A minibinder for the edge of a GIN domain

The binder covers the C-terminal strands and loops of a putative auto-transporter adhesin head GIN domain-containing protein from a Bacteroidota bacterium. The surface mixes hydrophobic and polar side chains with exposed backbone. All structures and binding effects described here are inferred by computation, not observed.

Target: MKLLTTTKIITMLVGLSILLSACESTGIKPSSNITIQDRTIEDYSGIEISTAFTVDVTFSATEEKIEIEANENLHAYIDVMKSGNNLVIKLKDNTNIQGNNTLKAHITTGNAIKEISVIDASVLTFNNRQDVINVELSLSGASKFSGAIVTNALIVYLDGASNAEIEGSADQMNINASGASTLGSYQMNVNDVICKLSGASQTSLTVIGSIDLTASEASVFMYKGDAQIVNLDLTGASKIVKVN

Starting binder, 75 residues: MKKSEFKKLAREAAKALKETGNLNVAFDKFEEAVGDDFDEPLEVILASDDGVVIFPAKYKGKDYEATIDLDEEEE

In silico complex, binder last:
């Protein structure tokens, strides 16, 4: 066995290791210029946002548009599509972005939005009030919703470190919240609420009809108004708080 | 306000909770008794431990808190 053969093997292994390391560290570097592209999706009744998008919605009787605002080279990695009845905005699977980026959407629609899903550190804001009969709102991950909703029935699912800042009114509200999630404000006026809380979740509402609360762990239900408490099941370190 | 007076007023509100089973009635009685010159909105807390009600407040920069066990005998 010659020394030259051993040296070649070591050199090849080091070269291969460097190449493998380079491949594993690569991601898409966002371009410096930020551009707007229009997308056309019609007749949706739900919105699903994921993969760290910041989205705003303006409800309009006369205008329908979807504008994607992103670093120019990122547009190729953005899915804007209809899945069932939902408008879906997300990055394509396995998209790894290296460094600071812009991933925004500006939606103007006359559609009644009945289903809202905000996932994976995404942010959704309603710029004006929606009046609709039924709404389901789901937040997970470190996601956020802010907006005014007037509805007959509102169903809310929260987990992770999600935050729903809602104002307006509901005749009936059904809440399931867990993780380190928060729901409220006191500007949300509810006739009847059924609320299930766990983890370190926290809810703040104004309730005028009835409260049906099941709360566990370190969860907290805070309310204004003179609603009748029709069921109260507190376990762990959970609390109900009447506030002035 | 003296802390002993605060606790006395909280015990009266807690008695209303025990008698009526109504957190709103307890809150209204507490607010009427202590007034609204507190630094923060008044709260009445029913904790998961059965028969424990908590009256936290802040008055002129000082913290007040009364924890009332509803199963205790009142004098």
């Amino acid at each position: 066995m010659k020394l030259l053969t051993t040296t070649k093997i070591i050199t090849m292994l080091v070269g291969l290791s460097i190449l493998l390391s380079a491949c594993e560290s690569t991601g898409i570097k966002p371009s410096s210029n930020i551009t707007i592209q229009d997308r056309t999706i019609e007749d949706y009744s739900g919105i699903e946002i994921s993969t760290a998008f910041t989205v705003d919605v303006t409800f309009s009787a006369t205008e329908e548009k979807i504008e994607i605002e992103a670093n120019e080279n990122l547009h190729a990695y953005i899915d804007v599509m209809k899945s069932g009845n939902n408008l879906v905005i997300k990055l394509k699977d396995n998209t790894n972005i290296q460094g600071n980026n812009t991933l925004k959407a500006h939606i103007t629609t006359g559609n009644a939005i009945k289903e809202i899903s905000v996932i994976d550190a995404s942010v959704l804001t309603f710029n004006n009030r929606q009046d609709v009969i039924n709404v389901e709102l789901s937040l997970s991950g470190a996601s956020k919703f802010s907006g005014a909703i007037v509805t007959n029935a509102l169903i809310v699912y929260l987990d992770g470190a999600s935050n729903a800042e809602i104002e307006g009114s509901a005749d009936q509200m059904n809440i399931n919240a867990s993780g380190a999630s928060t729901l409220g404000s006191y500007q949300m006026n509810v006739n009847d609420v059924i609320c299930k809380l766990s983890g370190a979740s926290q809810t703040s509402l104004t309730v005028i009809g009835s409260i049906d609360l099941t709360a566990s762990e370190a969860s907290v239900f805070m309310y204004k108004g003179d609603a009748q408490i029709v069921n109260l099941d507190l376990t762990g370190a959970s609390k109900i708080v009447k506030v002035n | 306000m003296k802390k002993s007076e605060f606790k006395k007023l909280a015990r009266e509100a807690a008695k209303a909770l025990k008698e009526t089973g109504n957190l709103n009635v307890a809150f209204d009685k507490f607010e009427e008794a202590v007034g609204d010159d507190f630094d923060e909105p008044l709260e009445v807390i029913l904790a998961s431990d059965d028969g424990v009600v908590i009256f936290p407040a802040k008055y002129k920069g000082k913290d007040y808190e009364a924890t009332i066990d509803l199963d205790e005998e009142e004098e």

Initially, the binder's first strand pairs with the target's Ile240 to Asn244, while its second helix lies by Tyr223 and Lys242. Residues numbered above 200 are always the target's, and lower numbers the binder's.

1. What do L23I, F27H and D50E do together? Leu23 rests against the target's Tyr223, Ile240 and Lys242, Phe27 against Lys242 through Asn244, and Asp50 has no lasting contact. The predicted effect is positive, and all three substitutions carry forward. Ile23 touches only Lys242, but His27 hydrogen-bonds to the Asn244 backbone, which phenylalanine's ring cannot do. Glu50 reaches Ala237, and Asp49 engages Thr235 and Gly236 as Ser48 loses its hydrogen bonds. Either region could supply the gain.

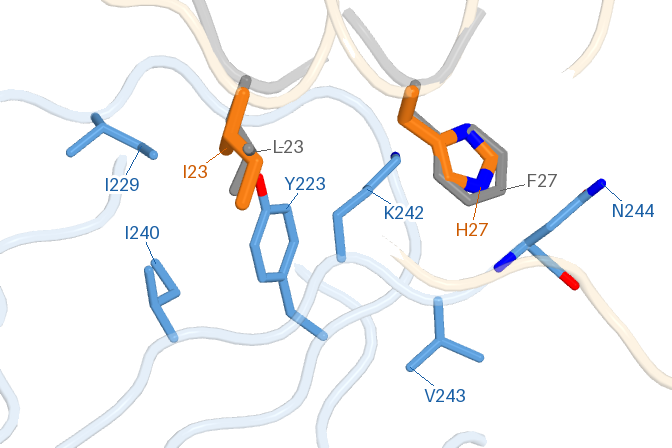
L23I and F27H near the target's Tyr223, Lys242 and Asn244, with old side chains gray, new ones orange and target residues blue. Each close-up shows one of several predicted models, with close polar atoms joined by dashes; the text follows the consensus of the predictions, so the two can differ.

2. How about L42N, V44I and A47V? Leu42 and Val44 pair through their backbones with Asn244 and Lys242, while Ala47 touches Lys239. Against the best design so far, the predicted effect is strongly negative. No reliable complex emerges; the added bulk may disturb the pairing strand.

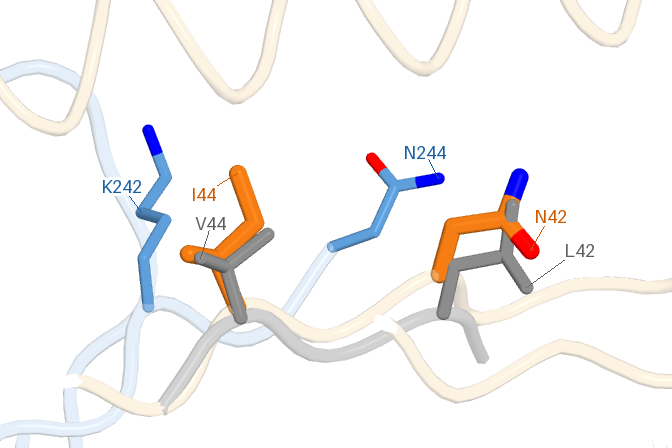
V44I and L42N beside the target's Lys242 and Asn244.

3. What follows from I23Y, E31T and P41Q? Ile23 contacts Lys242, Glu31 hydrogen-bonds to Asn244, and Pro41 leans on Asn244. A large negative effect is predicted. The binder's placement becomes uncertain, perhaps because tyrosine crowds the interface or threonine cannot reach Asn244.

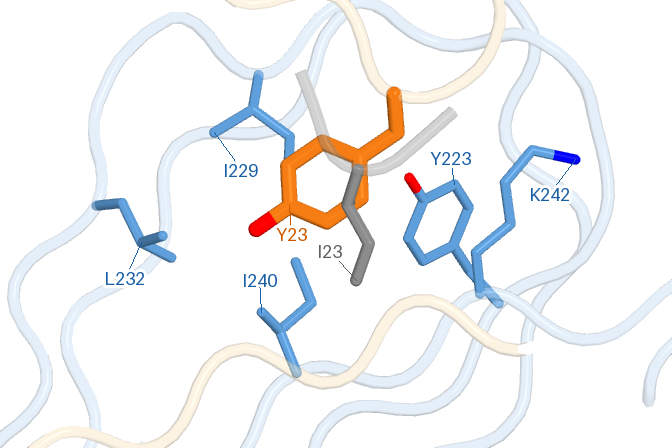
I23Y among the target's Tyr223, Ile240 and Lys242.

4. Where do H27Q, L42V and E50S lead? His27 touches Lys242 and bonds to Asn244, Leu42 also bonds to Asn244, and Glu50 meets Ala237. The predicted effect is sharply negative. Gln27 hydrogen-bonds to Lys242 but leaves Asn244, as does Pro41, while Val42 and Ser50 make no stable contact. Loosening both ends of the interface probably outweighs the new bonds.

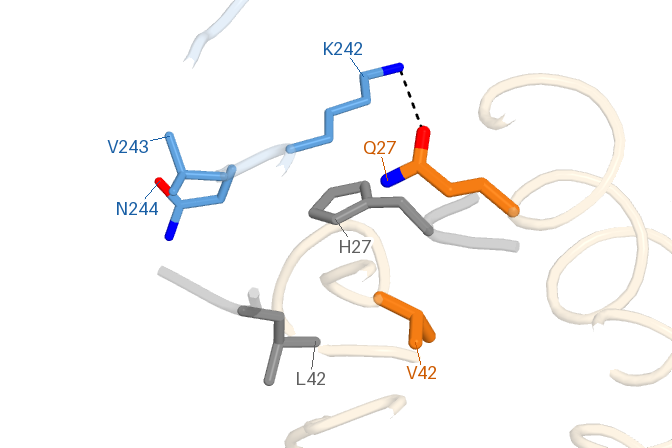
H27Q and L42V by the target's Lys242, Val243 and Asn244.

5. What happens with N24P, E31R and I45V? Asn24 hydrogen-bonds to Tyr223 and the Ala227 backbone, Glu31 to Asn244, and Ile45 lies against Lys239 and Val241. The prediction is a heavily negative effect, with no trustworthy binding position. Proline cannot make asparagine's side-chain bonds and may strain the helix, though the charge reversal or smaller valine could also matter.

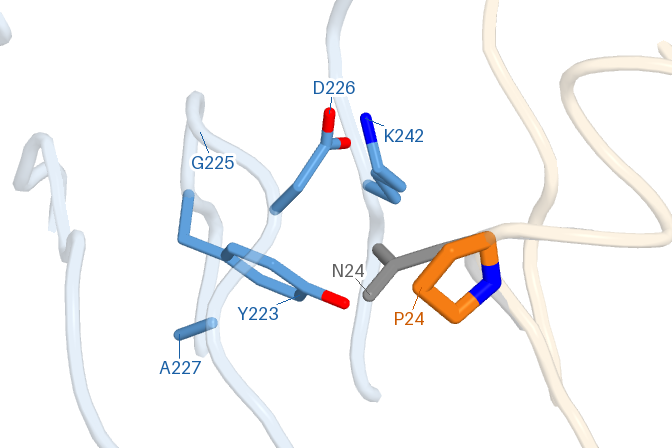
N24P facing the target's Tyr223, Asp226 and Ala227.

6. And H27R, L42E and L46V? His27 and Leu42 bond to Asn244, while Leu46 meets Ile240 with both backbone and side chain. Here the predicted effect is strongly negative, and the docking is unresolved. Arginine would put positive charge near Lys242, and valine may cover Ile240 less well.

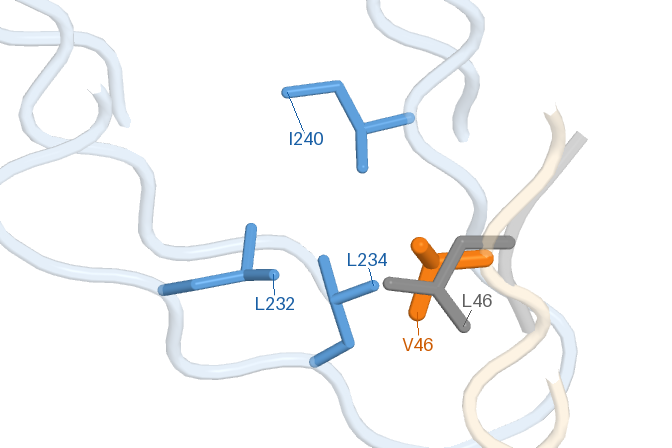
L46V near the target's Leu232, Leu234 and Ile240.

7. What comes of N24F, P41H and E43D? Asn24 bonds to Tyr223 and Ala227, Pro41 touches Asn244, and Glu43 lies across Val241 and Val243. The predicted effect is large and negative. No dependable arrangement is found, possibly because phenylalanine brings a bulky, nonpolar ring to a hydrogen-bonding position.

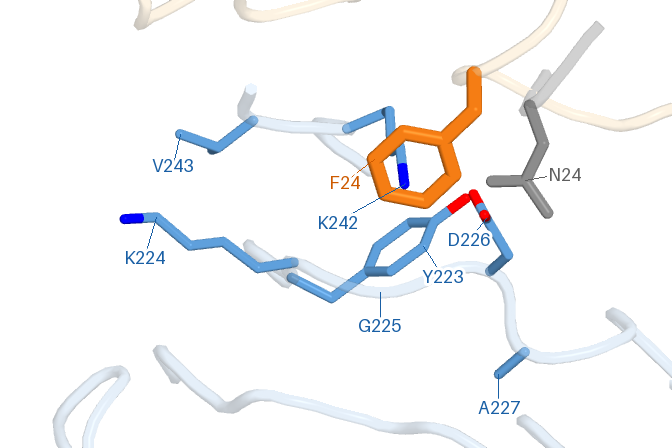
N24F, overlaid on the earlier design's pose, near the target's Tyr223, Asp226 and Ala227.

8. How do L42M, E43D and E50T fare? The original residues contact Asn244, the Val241 and Val243 pair, and Ala237, respectively. Their replacement has a strongly negative predicted effect, leaving the complex ill defined. Charged side chains also pack through their carbon atoms, so shortening both glutamates may cost useful contact.

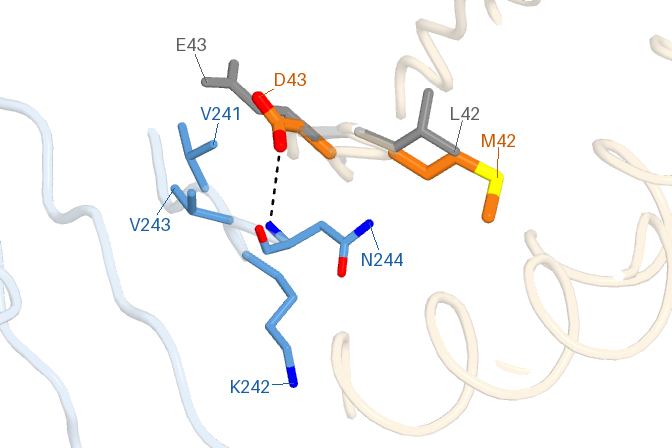
E43D and L42M along the target's Val241 to Asn244.

9. What about I23L with V53I? Ile23 touches Lys242, while Val53, on the second strand, has no regular target contact. The predicted effect is negative. The restored Leu23 adds Ile240 to its contacts, and Ile53 gains none. These contacts do not explain the decline, which could come from either substitution.

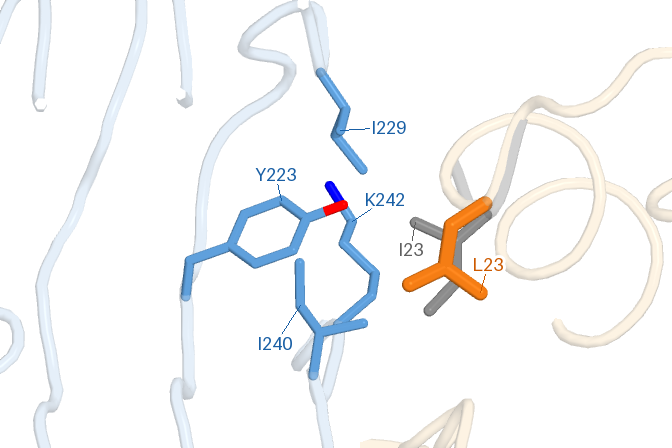
I23L beside the target's Tyr223, Ile240 and Lys242.

10. How does the binder respond to N24D, P41Q and V44D? Asn24 bonds to Tyr223 and Ala227, Pro41 meets Asn244, and Val44 pairs with Lys242. A severely negative effect is predicted, without a credible bound structure. Asp24 might be repelled by the target's Asp226, and aspartate suits strands poorly compared with valine.

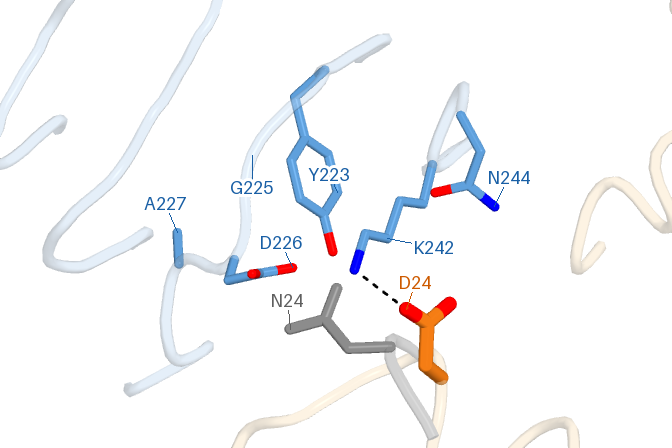
N24D near the target's Tyr223, Asp226 and Lys242.

11. What results from H27D, E43W and E50M? His27 contacts Lys242 and Asn244, Glu43 the two target valines, and Glu50 Ala237. The predicted effect is strongly negative, and the binder finds no clear position. Aspartate could attract Lys242 but may be too short to replace histidine; tryptophan may be too large.

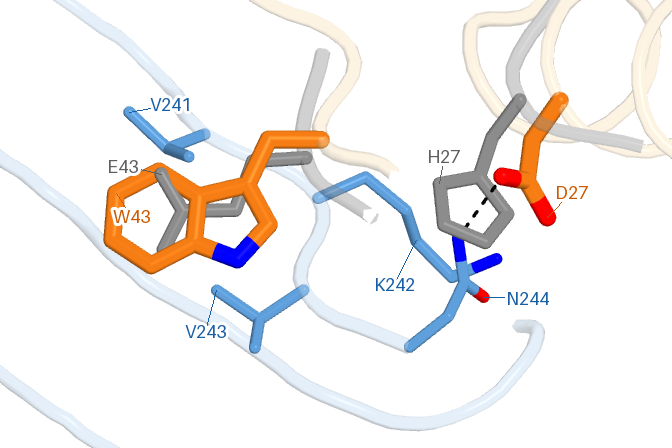
H27D and E43W along the target's Val241 to Asn244.

12. What changes with F6M, H27F and I45L? Phe6 has no persistent target contact, His27 bonds to Asn244, and Ile45 touches Lys239 and Val241. The predicted effect is deeply negative, with no convincing complex. Phenylalanine forfeits histidine's bond, yet the starting design docks with Phe27, so the other substitutions probably contribute.

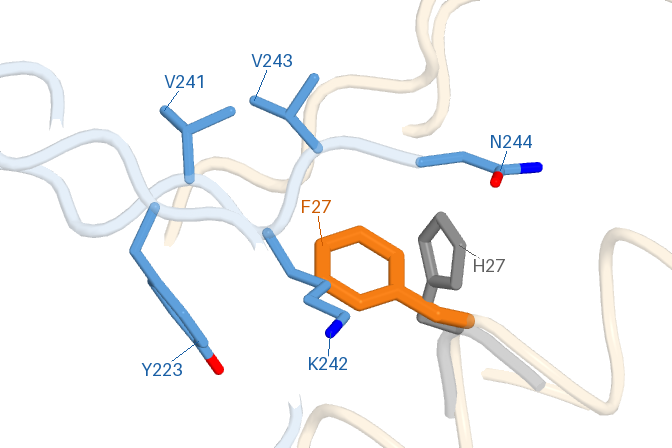
H27F, overlaid on the earlier design's pose, by the target's Lys242, Val243 and Asn244.

13. What is the effect of P41T, L46I and D49E? Pro41 touches Asn244, Leu46 pairs with Ile240, and Asp49 contacts Thr235 and bonds to the Gly236 backbone. It is predicted to be strongly negative. The binding geometry is uncertain, suggesting that exact shape matters somewhere among these positions, even when chemistry is similar.

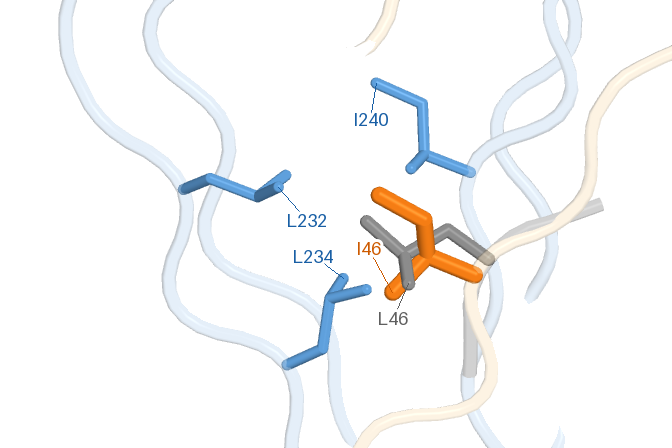
L46I near the target's Leu232, Leu234 and Ile240.

14. How do E31S and E43D play out? Glu31 hydrogen-bonds to Asn244, and Glu43 covers Val241 and Val243. Together they have a large negative predicted effect. Asp43 keeps both valines and bonds to the Asn244 backbone, but Ser31 loses contact and Leu42 loses its backbone pairing. The new bond apparently cannot make up for those losses.

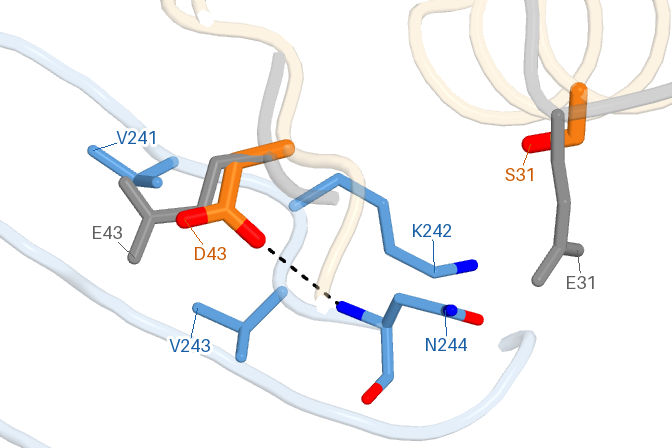
E43D and E31S by the target's Val241, Val243 and Asn244.

15. What do P41A and E50D bring? Pro41 rests on Asn244 and Glu50 on Ala237. The predicted effect is steeply negative. Ala41 still touches Asn244, but Asp50 loses contact and Asp49 releases Thr235 and Gly236, while Ser48 pairs with Ser238 again. This resembles the starting loop, suggesting that the longer glutamate supports its newer arrangement, though losing proline's rigidity may also count.

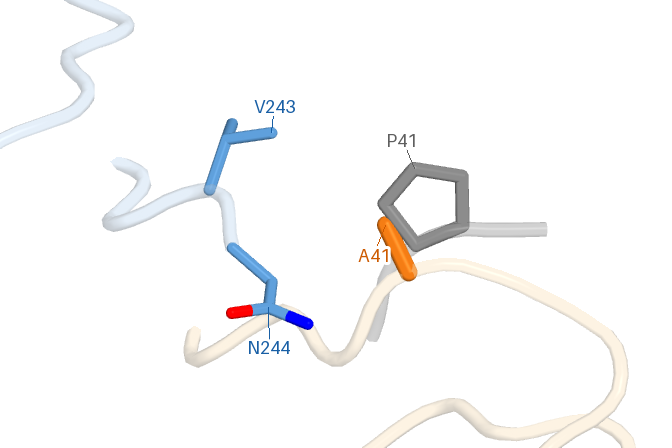
P41A beside the target's Val243 and Asn244.

16. And what of L17Y with S48L? Leu17, in the first helix, makes no sustained target contact, and Ser48 touches Leu234. The predicted effect is positive, making this the best design so far, with both substitutions kept. Leu48 reaches Leu232 as well as Leu234, and Asn24 regains a hydrogen bond to Lys242. Burying leucine against this hydrophobic patch is the likely benefit, although Tyr17, still without target contact, could help indirectly.

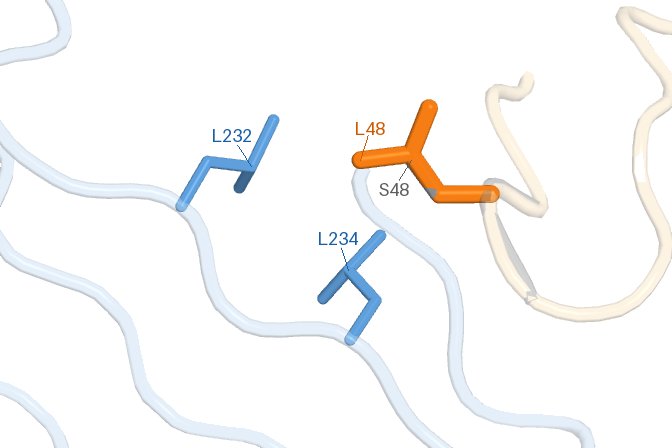
S48L against the target's Leu232 and Leu234.

17. What do I23V and V44P do? Ile23 now touches Tyr223 and Lys242, and Val44 pairs with the Lys242 backbone. The predicted effect is strongly negative, with no reliable docking. Proline lacks the backbone hydrogen used in strand pairing, a plausible cause, and the smaller Val23 may also fit more loosely.

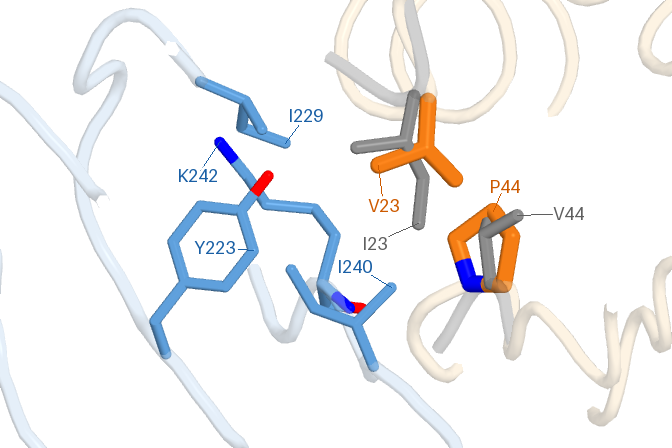
I23V and V44P, overlaid on the earlier design's pose, near the target's Tyr223, Ile240 and Lys242.

Design 16 is the best overall, carrying L17Y, L23I, F27H, S48L and D50E. Its interface is confidently modelled, and it is predicted to be far better than the start.

Final binder: MKKSEFKKLAREAAKAYKETGNINVAHDKFEEAVGDDFDEPLEVILALDEGVVIFPAKYKGKDYEATIDLDEEEE

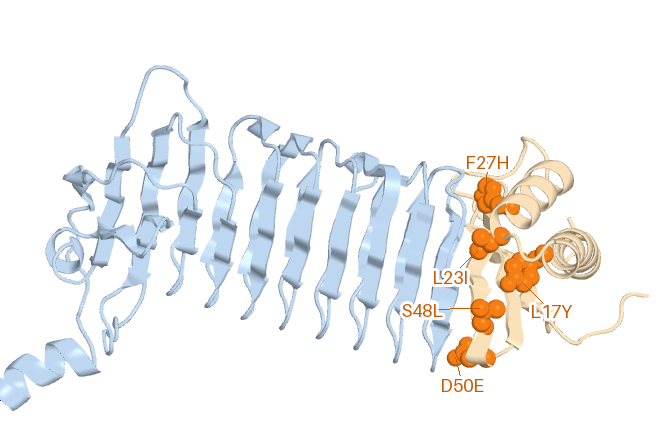
The final complex, with the target pale blue, the binder pale orange and side chains that differ from the start as orange spheres.

The predictions favor a binder that pairs with the target's exposed strand: Leu42, Val44 and Leu46 make backbone bonds to Asn244, Lys242 and Ile240, while Glu43, Ile45 and Ala47 cover Val243, Val241 and Lys239. On the helix, they favor hydrophobic Ile23 against Tyr223 and Lys242, with hydrogen-bonding side chains at Asn24, for Tyr223, Ala227 and Lys242, and His27, for Asn244. In the loop, they favor hydrophobic Leu48 on Leu232 and Leu234, Asp49 at Gly236, and the reach of Glu50 toward Ala237.

They disfavor proline in the pairing strand or at position 24, shorter side chains at 43 and 50, and changes that release Asn244. Even conservative swaps along the strand appear in poorly scoring designs. Because substitutions always come in groups here, each single-position preference remains an inference.